Q: The target is a Bromo domain-containing protein from Digenea, possibly a single domain of it.

Target sequence: MEPVWIQEAKQLAEKIRPILNALRSHILAGPFQKPVTVDEAPDYYDIIVFPIDLSTMWERLKSNYYVTKSLFIADMMRMFHNCRTYNQQDSYLYRSANTLERYFINKMKEADLWP

Starting binder, an 86-residue minibinder: SKEAEKLIEKALKKLSKKDRKLFAKKFKDLVAFANGEEADPEDLALMAEEGDDPDEIAEIRRVLQELYRKYPGNLSDLYRKFIKSQ

In silico complex, binder last:
Amino acid sequence: MEPVWIQEAKQLAEKIRPILNALRSHILAGPFQKPVTVDEAPDYYDIIVFPIDLSTMWERLKSNYYVTKSLFIADMMRMFHNCRTYNQQDSYLYRSANTLERYFINKMKEADLWP
Amino acid sequence: SKEAEKLIEKALKKLSKKDRKLFAKKFKDLVAFANGEEADPEDLALMAEEGDDPDEIAEIRRVLQELYRKYPGNLSDLYRKFIKSQ
């Protein structure tokens, strides 16, 4: 018999998977799909201490890292925050983070996971 | 760039008539967003049930995401060339 907390983590993962997949499938998500490379932005890791991206979140989901909704929210919101920290406020990437954040929050609300 | 144009051409060969129209619509919306227009986040989502074939939808998504990541400054020019070729 599995402990209750393992059963609950698996149930949460089933709710998170379609939300993470919706973000990964979004057209604006291209810049967020994989880690930023040094070739794309040579100074990125001088400014962003704790990087995160959608592919890393997908691996964390598969490894049952997201045992609470707060861990998932923290990773996703950090991704948007990193983007807004590195990029200028009027840039297309900054605006992408804002649009994807609204999309994310709406999906979380639909799943009864927000806040 | 010629690389981006080839990416678009290869994708179109795989797409049904309905999914080519969907590609054109989402590409136009992406260009508008990149040029500073506000967008409903749902308008730039692309879910498998919107098209004829999940594999074709996945190709549209991959191409548009790649264009946005690699060629964001060229999107308007690429769209104009795409439309002229249709």

A: Every structure and every effect on binding here is a computational judgment from a model of the interface, not a measurement.

Q: What does Phe33Met do, in the binder's second helix?

A: It gives a large predicted loss. Phenylalanine lies against the target's Leu28, Arg95, Ser96 and Thr99, while methionine reaches only Leu28 and Arg95. A slim, flexible chain probably covers this patch less well than a broad ring.

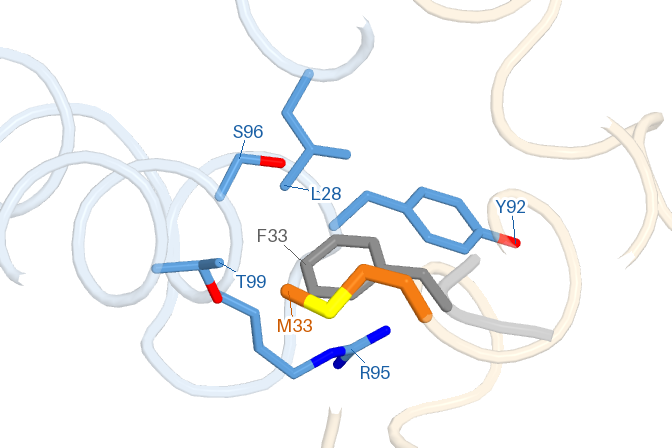
Phe33Met beside target Leu28, Arg95, Ser96 and Thr99, with the old side chain gray, the new one orange and target residues blue. Only one of the repeated predictions is pictured each time, with dashes for its possible hydrogen bonds; a bond that most other predictions lack is treated as absent in the text.

Q: And Leu44Val, in the loop after that helix?

A: Predicted binding is reduced. Valine still touches the target's Ile27 and Leu28 and adds His26, but leucine's backbone hydrogen bond to the Ile27 backbone is gone. Branching so near the main chain may disturb the pairing of the two loops.

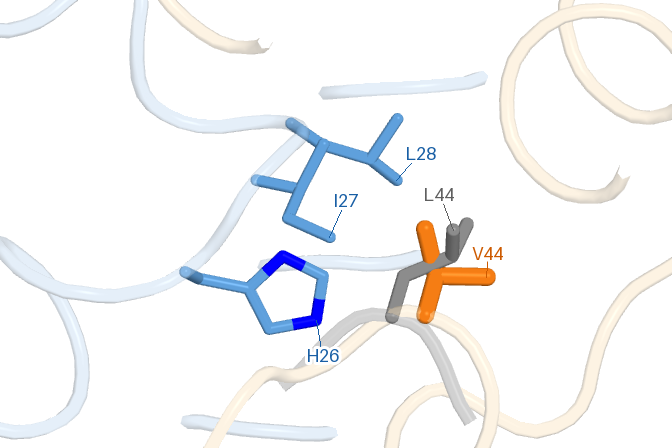
Leu44Val with target His26, Ile27 and Leu28.

Q: What about Glu42Phe, in the same loop?

A: It ranks far lower. Glutamate rests against the target's Tyr103 and forms a salt bridge with Lys107, though it also sits near the negative Glu110. With phenylalanine, the binder cannot be placed reliably, so whether bulk or lost charge matters is unclear.

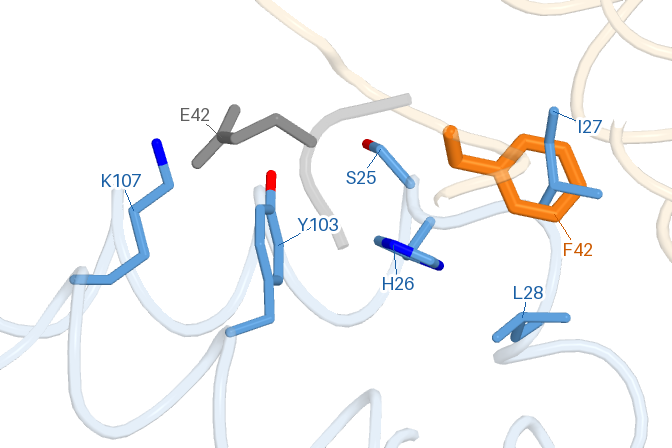
Glu42Phe overlaid on the earlier pose, with target Ile27, Tyr103 and Lys107.

Q: How does Phe33Thr fare?

A: It is expected to reduce affinity. Threonine keeps only the contact with target Leu28, giving up Arg95, Ser96 and Thr99. It seems too short to span the patch.

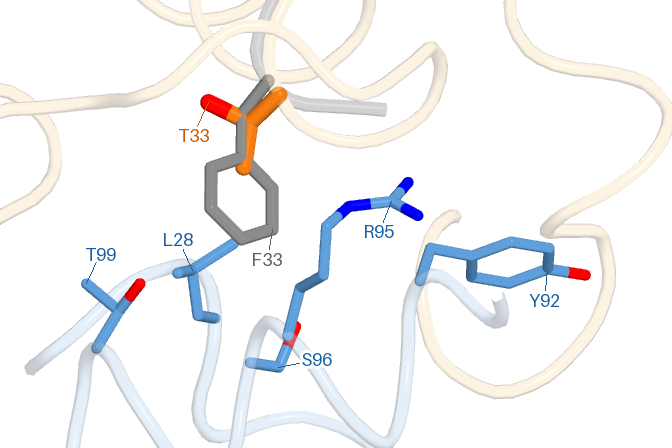
Phe33Thr with target Leu28, Arg95, Ser96 and Thr99.

Q: What happens with Lys10Asp, in the first helix?

A: Predicted binding is essentially unchanged. Neither residue makes lasting contact with the target, which likely explains why reversing the charge is tolerated. The backbone hydrogen bond from binder Glu37 to target Arg95 disappears, as it does in the Phe33 and Leu44 variants, so that alone probably does not explain their losses.

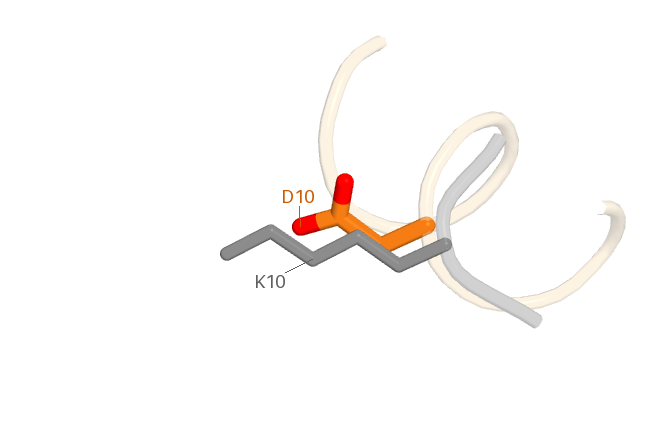
Lys10Asp, with no target residue near enough to show.

Q: And Glu42Val?

A: It ranks about level with the working design. Valine only grazes target Tyr103 and cannot bridge to Lys107, but it also removes the negative charge near Glu110. Those effects may cancel, and the salt bridge appears dispensable.

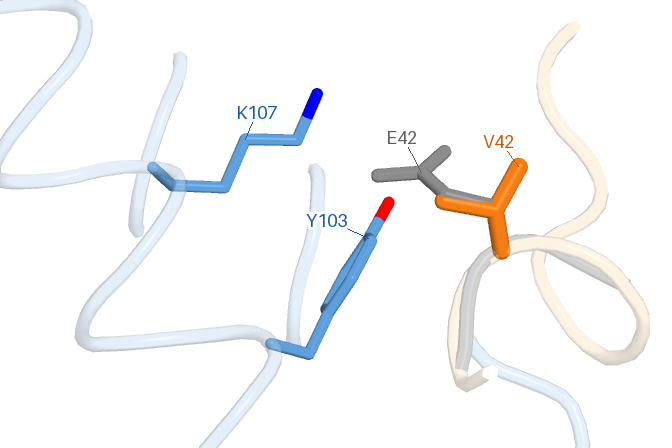
Glu42Val with target Tyr103 and Lys107.

Q: What does Glu37Pro do to the loop?

A: The result is a predicted loss. Proline only brushes target Arg95, whose backbone hydrogen bonds now involve binder Ala34 and Gly36. Binder Gln65 also loses its bond to target Gln33. Since the Glu37 bond can vanish harmlessly, proline's rigid ring may be the problem.

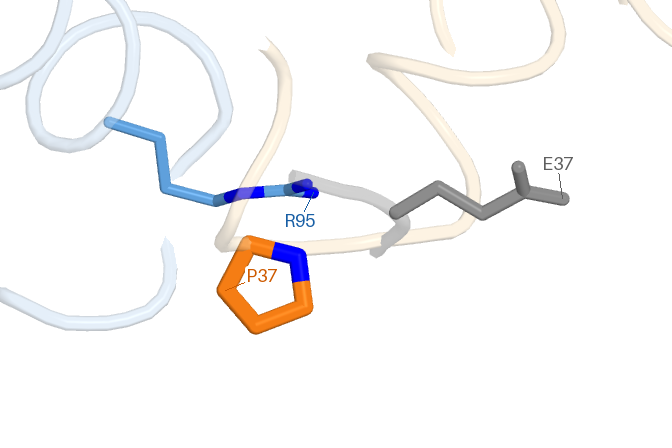
Glu37Pro near target Arg95, with the old binder overlaid on the new pose.

Q: How about Glu42Trp?

A: Predicted binding is sharply reduced. As with phenylalanine, no dependable placement emerges. Valine is tolerated without any charge, so the likely trouble is fitting a large ring beside target Tyr103.

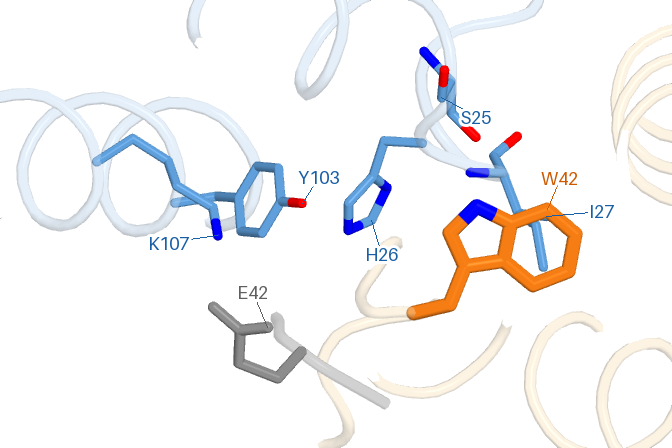
Glu42Trp overlaid on the earlier pose, with target Ile27, Tyr103 and Lys107.

Q: What about Ile83Lys, in the fourth helix?

A: The ranking hardly moves. Both residues stay clear of the target, and the interface is as before.

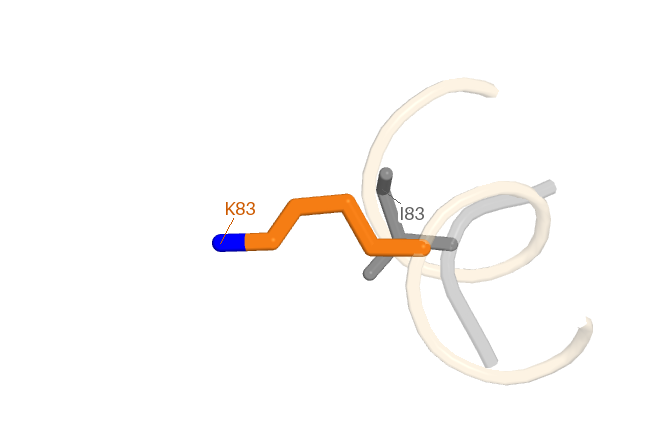
Ile83Lys, with no target residue in range.

Q: And Tyr68Met, in the third helix?

A: It ranks much worse. Tyrosine leans on the target's Leu28, Pro31 and Tyr92, and hydrogen bonds to Ser96 and the Tyr92 backbone. With methionine the model finds no trustworthy arrangement, so there are no new contacts to explain the drop.

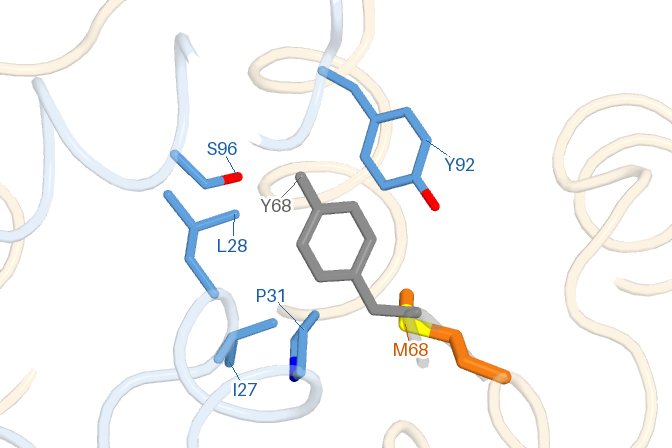
Tyr68Met overlaid on the earlier pose, with target Leu28, Pro31, Tyr92 and Ser96.

Q: What does Leu64Tyr do, one turn earlier?

A: It is expected to reduce affinity greatly. Both residues touch target Ile27, so the contacts say little. Binder Lys26, Leu30, Leu44 and Leu46 also surround Ile27, and tyrosine may be too large or polar for that cluster.

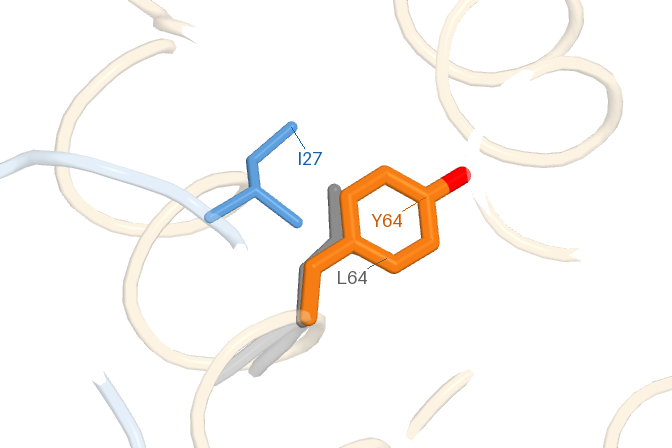
Leu64Tyr with target Ile27.

Q: How does Ala39Arg fare, in the loop?

A: There is no clear predicted gain or loss. The hydrogen bond to target Arg102 uses the binder's backbone, so arginine keeps it while its side chain adds nothing. Contacts lost elsewhere, including binder Gln65 to target Gln33, carry no evident cost.

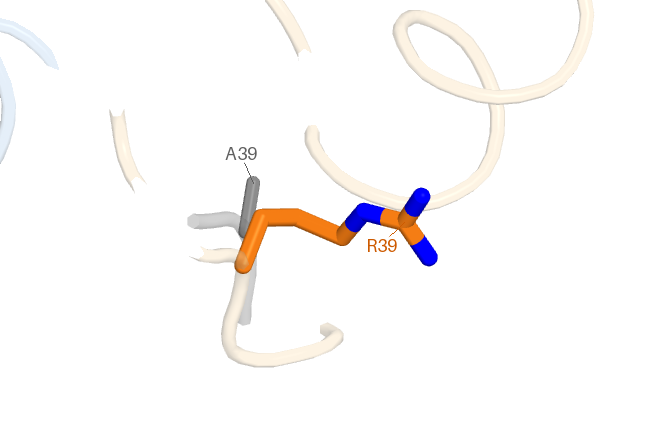
Ala39Arg, with no target residue close enough to draw.

Q: And Phe33His?

A: It ranks lower. Histidine keeps the target's Leu28 and Arg95 and hydrogen bonds to Ser96, but no longer lies against Ser96 or Thr99. A smaller polar ring apparently cannot replace phenylalanine's nonpolar face, even with a new bond.

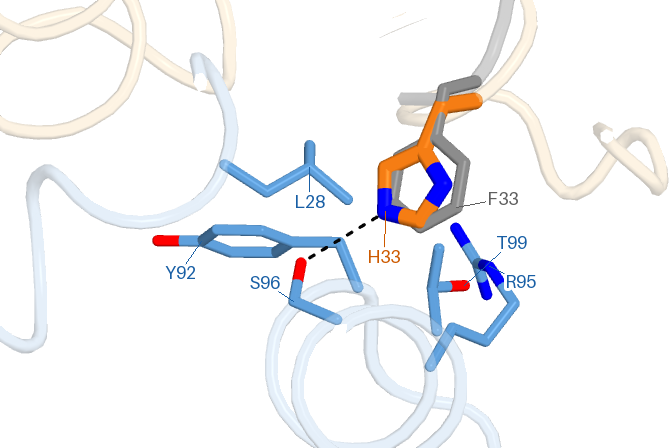
Phe33His with target Leu28, Arg95, Ser96 and Thr99.

Q: What about Ala39Lys?

A: Predicted binding stays about the same. The backbone bond to target Arg102 survives again, suggesting that the side chain matters little here. The working design is still the starting sequence.

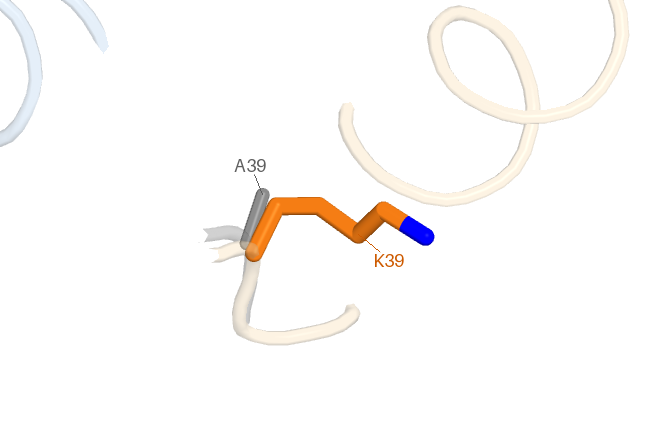
Ala39Lys, shown without nearby target residues.

Q: What happens with Met47Glu, further along the loop?

A: It brings a predicted gain and joins the working design. Methionine only skims target Tyr103, whereas glutamate contacts Ala22 and takes over the Lys107 salt bridge from binder Glu42. An acid plausibly suits this spot near a lysine better than an underused nonpolar chain. The gain comes despite binder Phe33 losing touch with target Thr99.

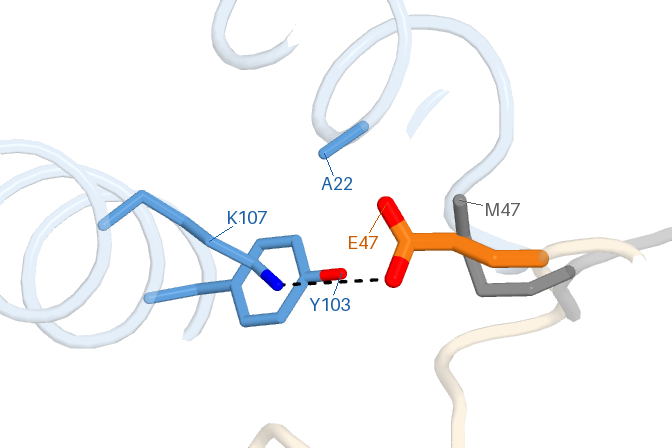
Met47Glu with target Ala22, Tyr103 and Lys107.

Q: With that in place, what does Tyr68Phe do?

A: Predicted binding is improved, and the change is kept. The ring still meets the target's Leu28, Pro31, Tyr92 and Ser96, but tyrosine's hydrogen bonds are gone, as is the bridge from binder Glu47 to target Lys107. Those bonds may not have repaid the cost of burying a hydroxyl.

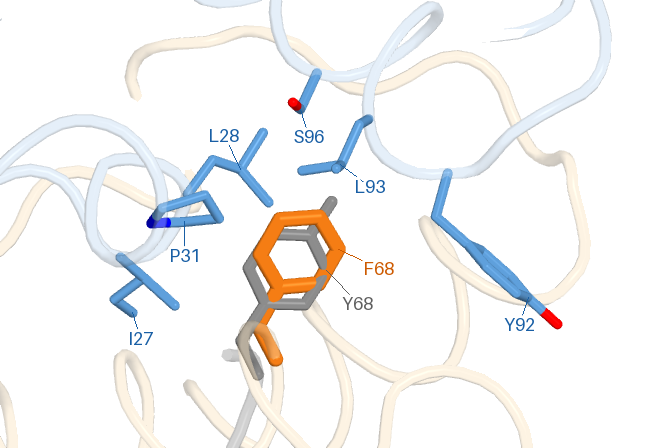
Tyr68Phe with target Leu28, Pro31, Tyr92 and Ser96.

Q: And Leu30Val, in the second helix?

A: It ranks worse than the working design, so leucine stays. Both residues touch target Ile27, and the links from binder Glu37 to target Arg95 and binder Glu47 to target Lys107 even return. The contacts do not explain the loss, though valine is shorter and generally less suited to helices.

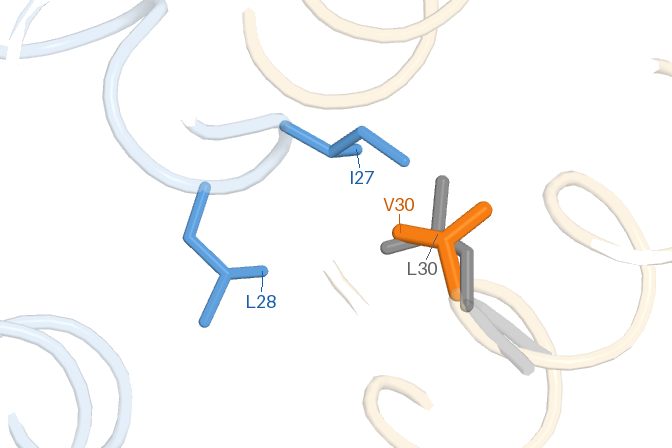
Leu30Val with target Ile27 and Leu28.

Q: What about Phe68Ala?

A: It is expected to enhance affinity and is carried forward. Alanine gives up the ring's contacts but hydrogen bonds through its backbone to target Tyr92, which binder Phe33 now also reaches. The Glu37 and Glu47 links to target Arg95 and Lys107 are restored, while a few others, such as binder Gln65 to target Gln33, lapse. Removing bulk may let the surfaces settle differently. Size alone cannot be the rule, given methionine's large predicted loss in the starting design.

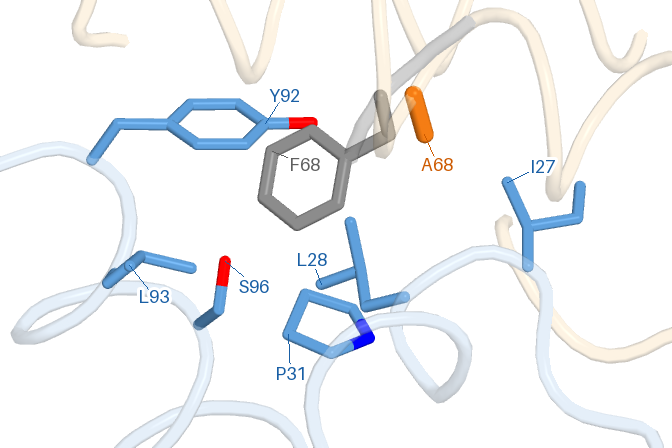
Phe68Ala with target Leu28, Pro31, Tyr92 and Ser96.

Q: Which design comes out best overall?

A: The one carrying Met47Glu and Tyr68Ala, the latter reached by way of phenylalanine. It ranks far higher than the start, and its interface is confidently predicted.

Final sequence: SKEAEKLIEKALKKLSKKDRKLFAKKFKDLVAFANGEEADPEDLALEAEEGDDPDEIAEIRRVLQELARKYPGNLSDLYRKFIKSQ

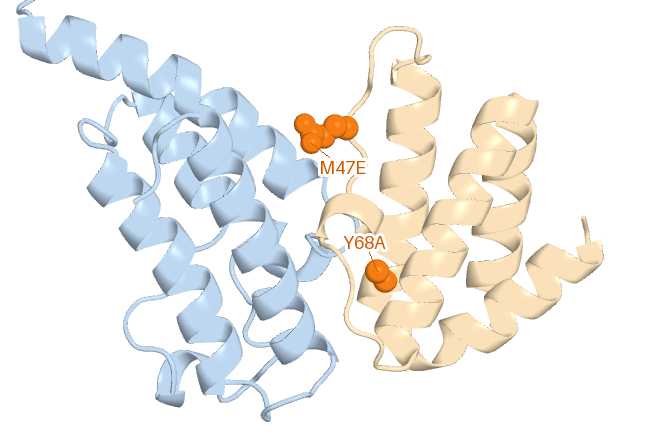
The final complex, with the target pale blue, the binder pale orange and the side chains that differ from the start as orange spheres.

Q: What does this target want from a binder?

A: The predictions favor a nonpolar cradle for the target's Ile27 and Leu28, with leucine at binder positions 30, 44 and 64. They also favor phenylalanine at binder position 33, against target Leu28, Tyr92, Arg95 and Ser96. The binder's loop supplies backbone hydrogen bonds to target His26, Ile27, Arg95 and Arg102, and lays Pro41 against target Tyr103.

Glutamate is preferred to methionine at binder position 47, near target Tyr103 and Lys107. At 68, alanine ranks above phenylalanine, and phenylalanine above tyrosine. Binder positions 10, 39 and 83 tolerate the charged residues tried.

The binder changes to avoid, by these predictions, are large aromatics at 42, tyrosine at 64, valine at 30 or 44, proline at 37, methionine at 68, and methionine, threonine or histidine at 33.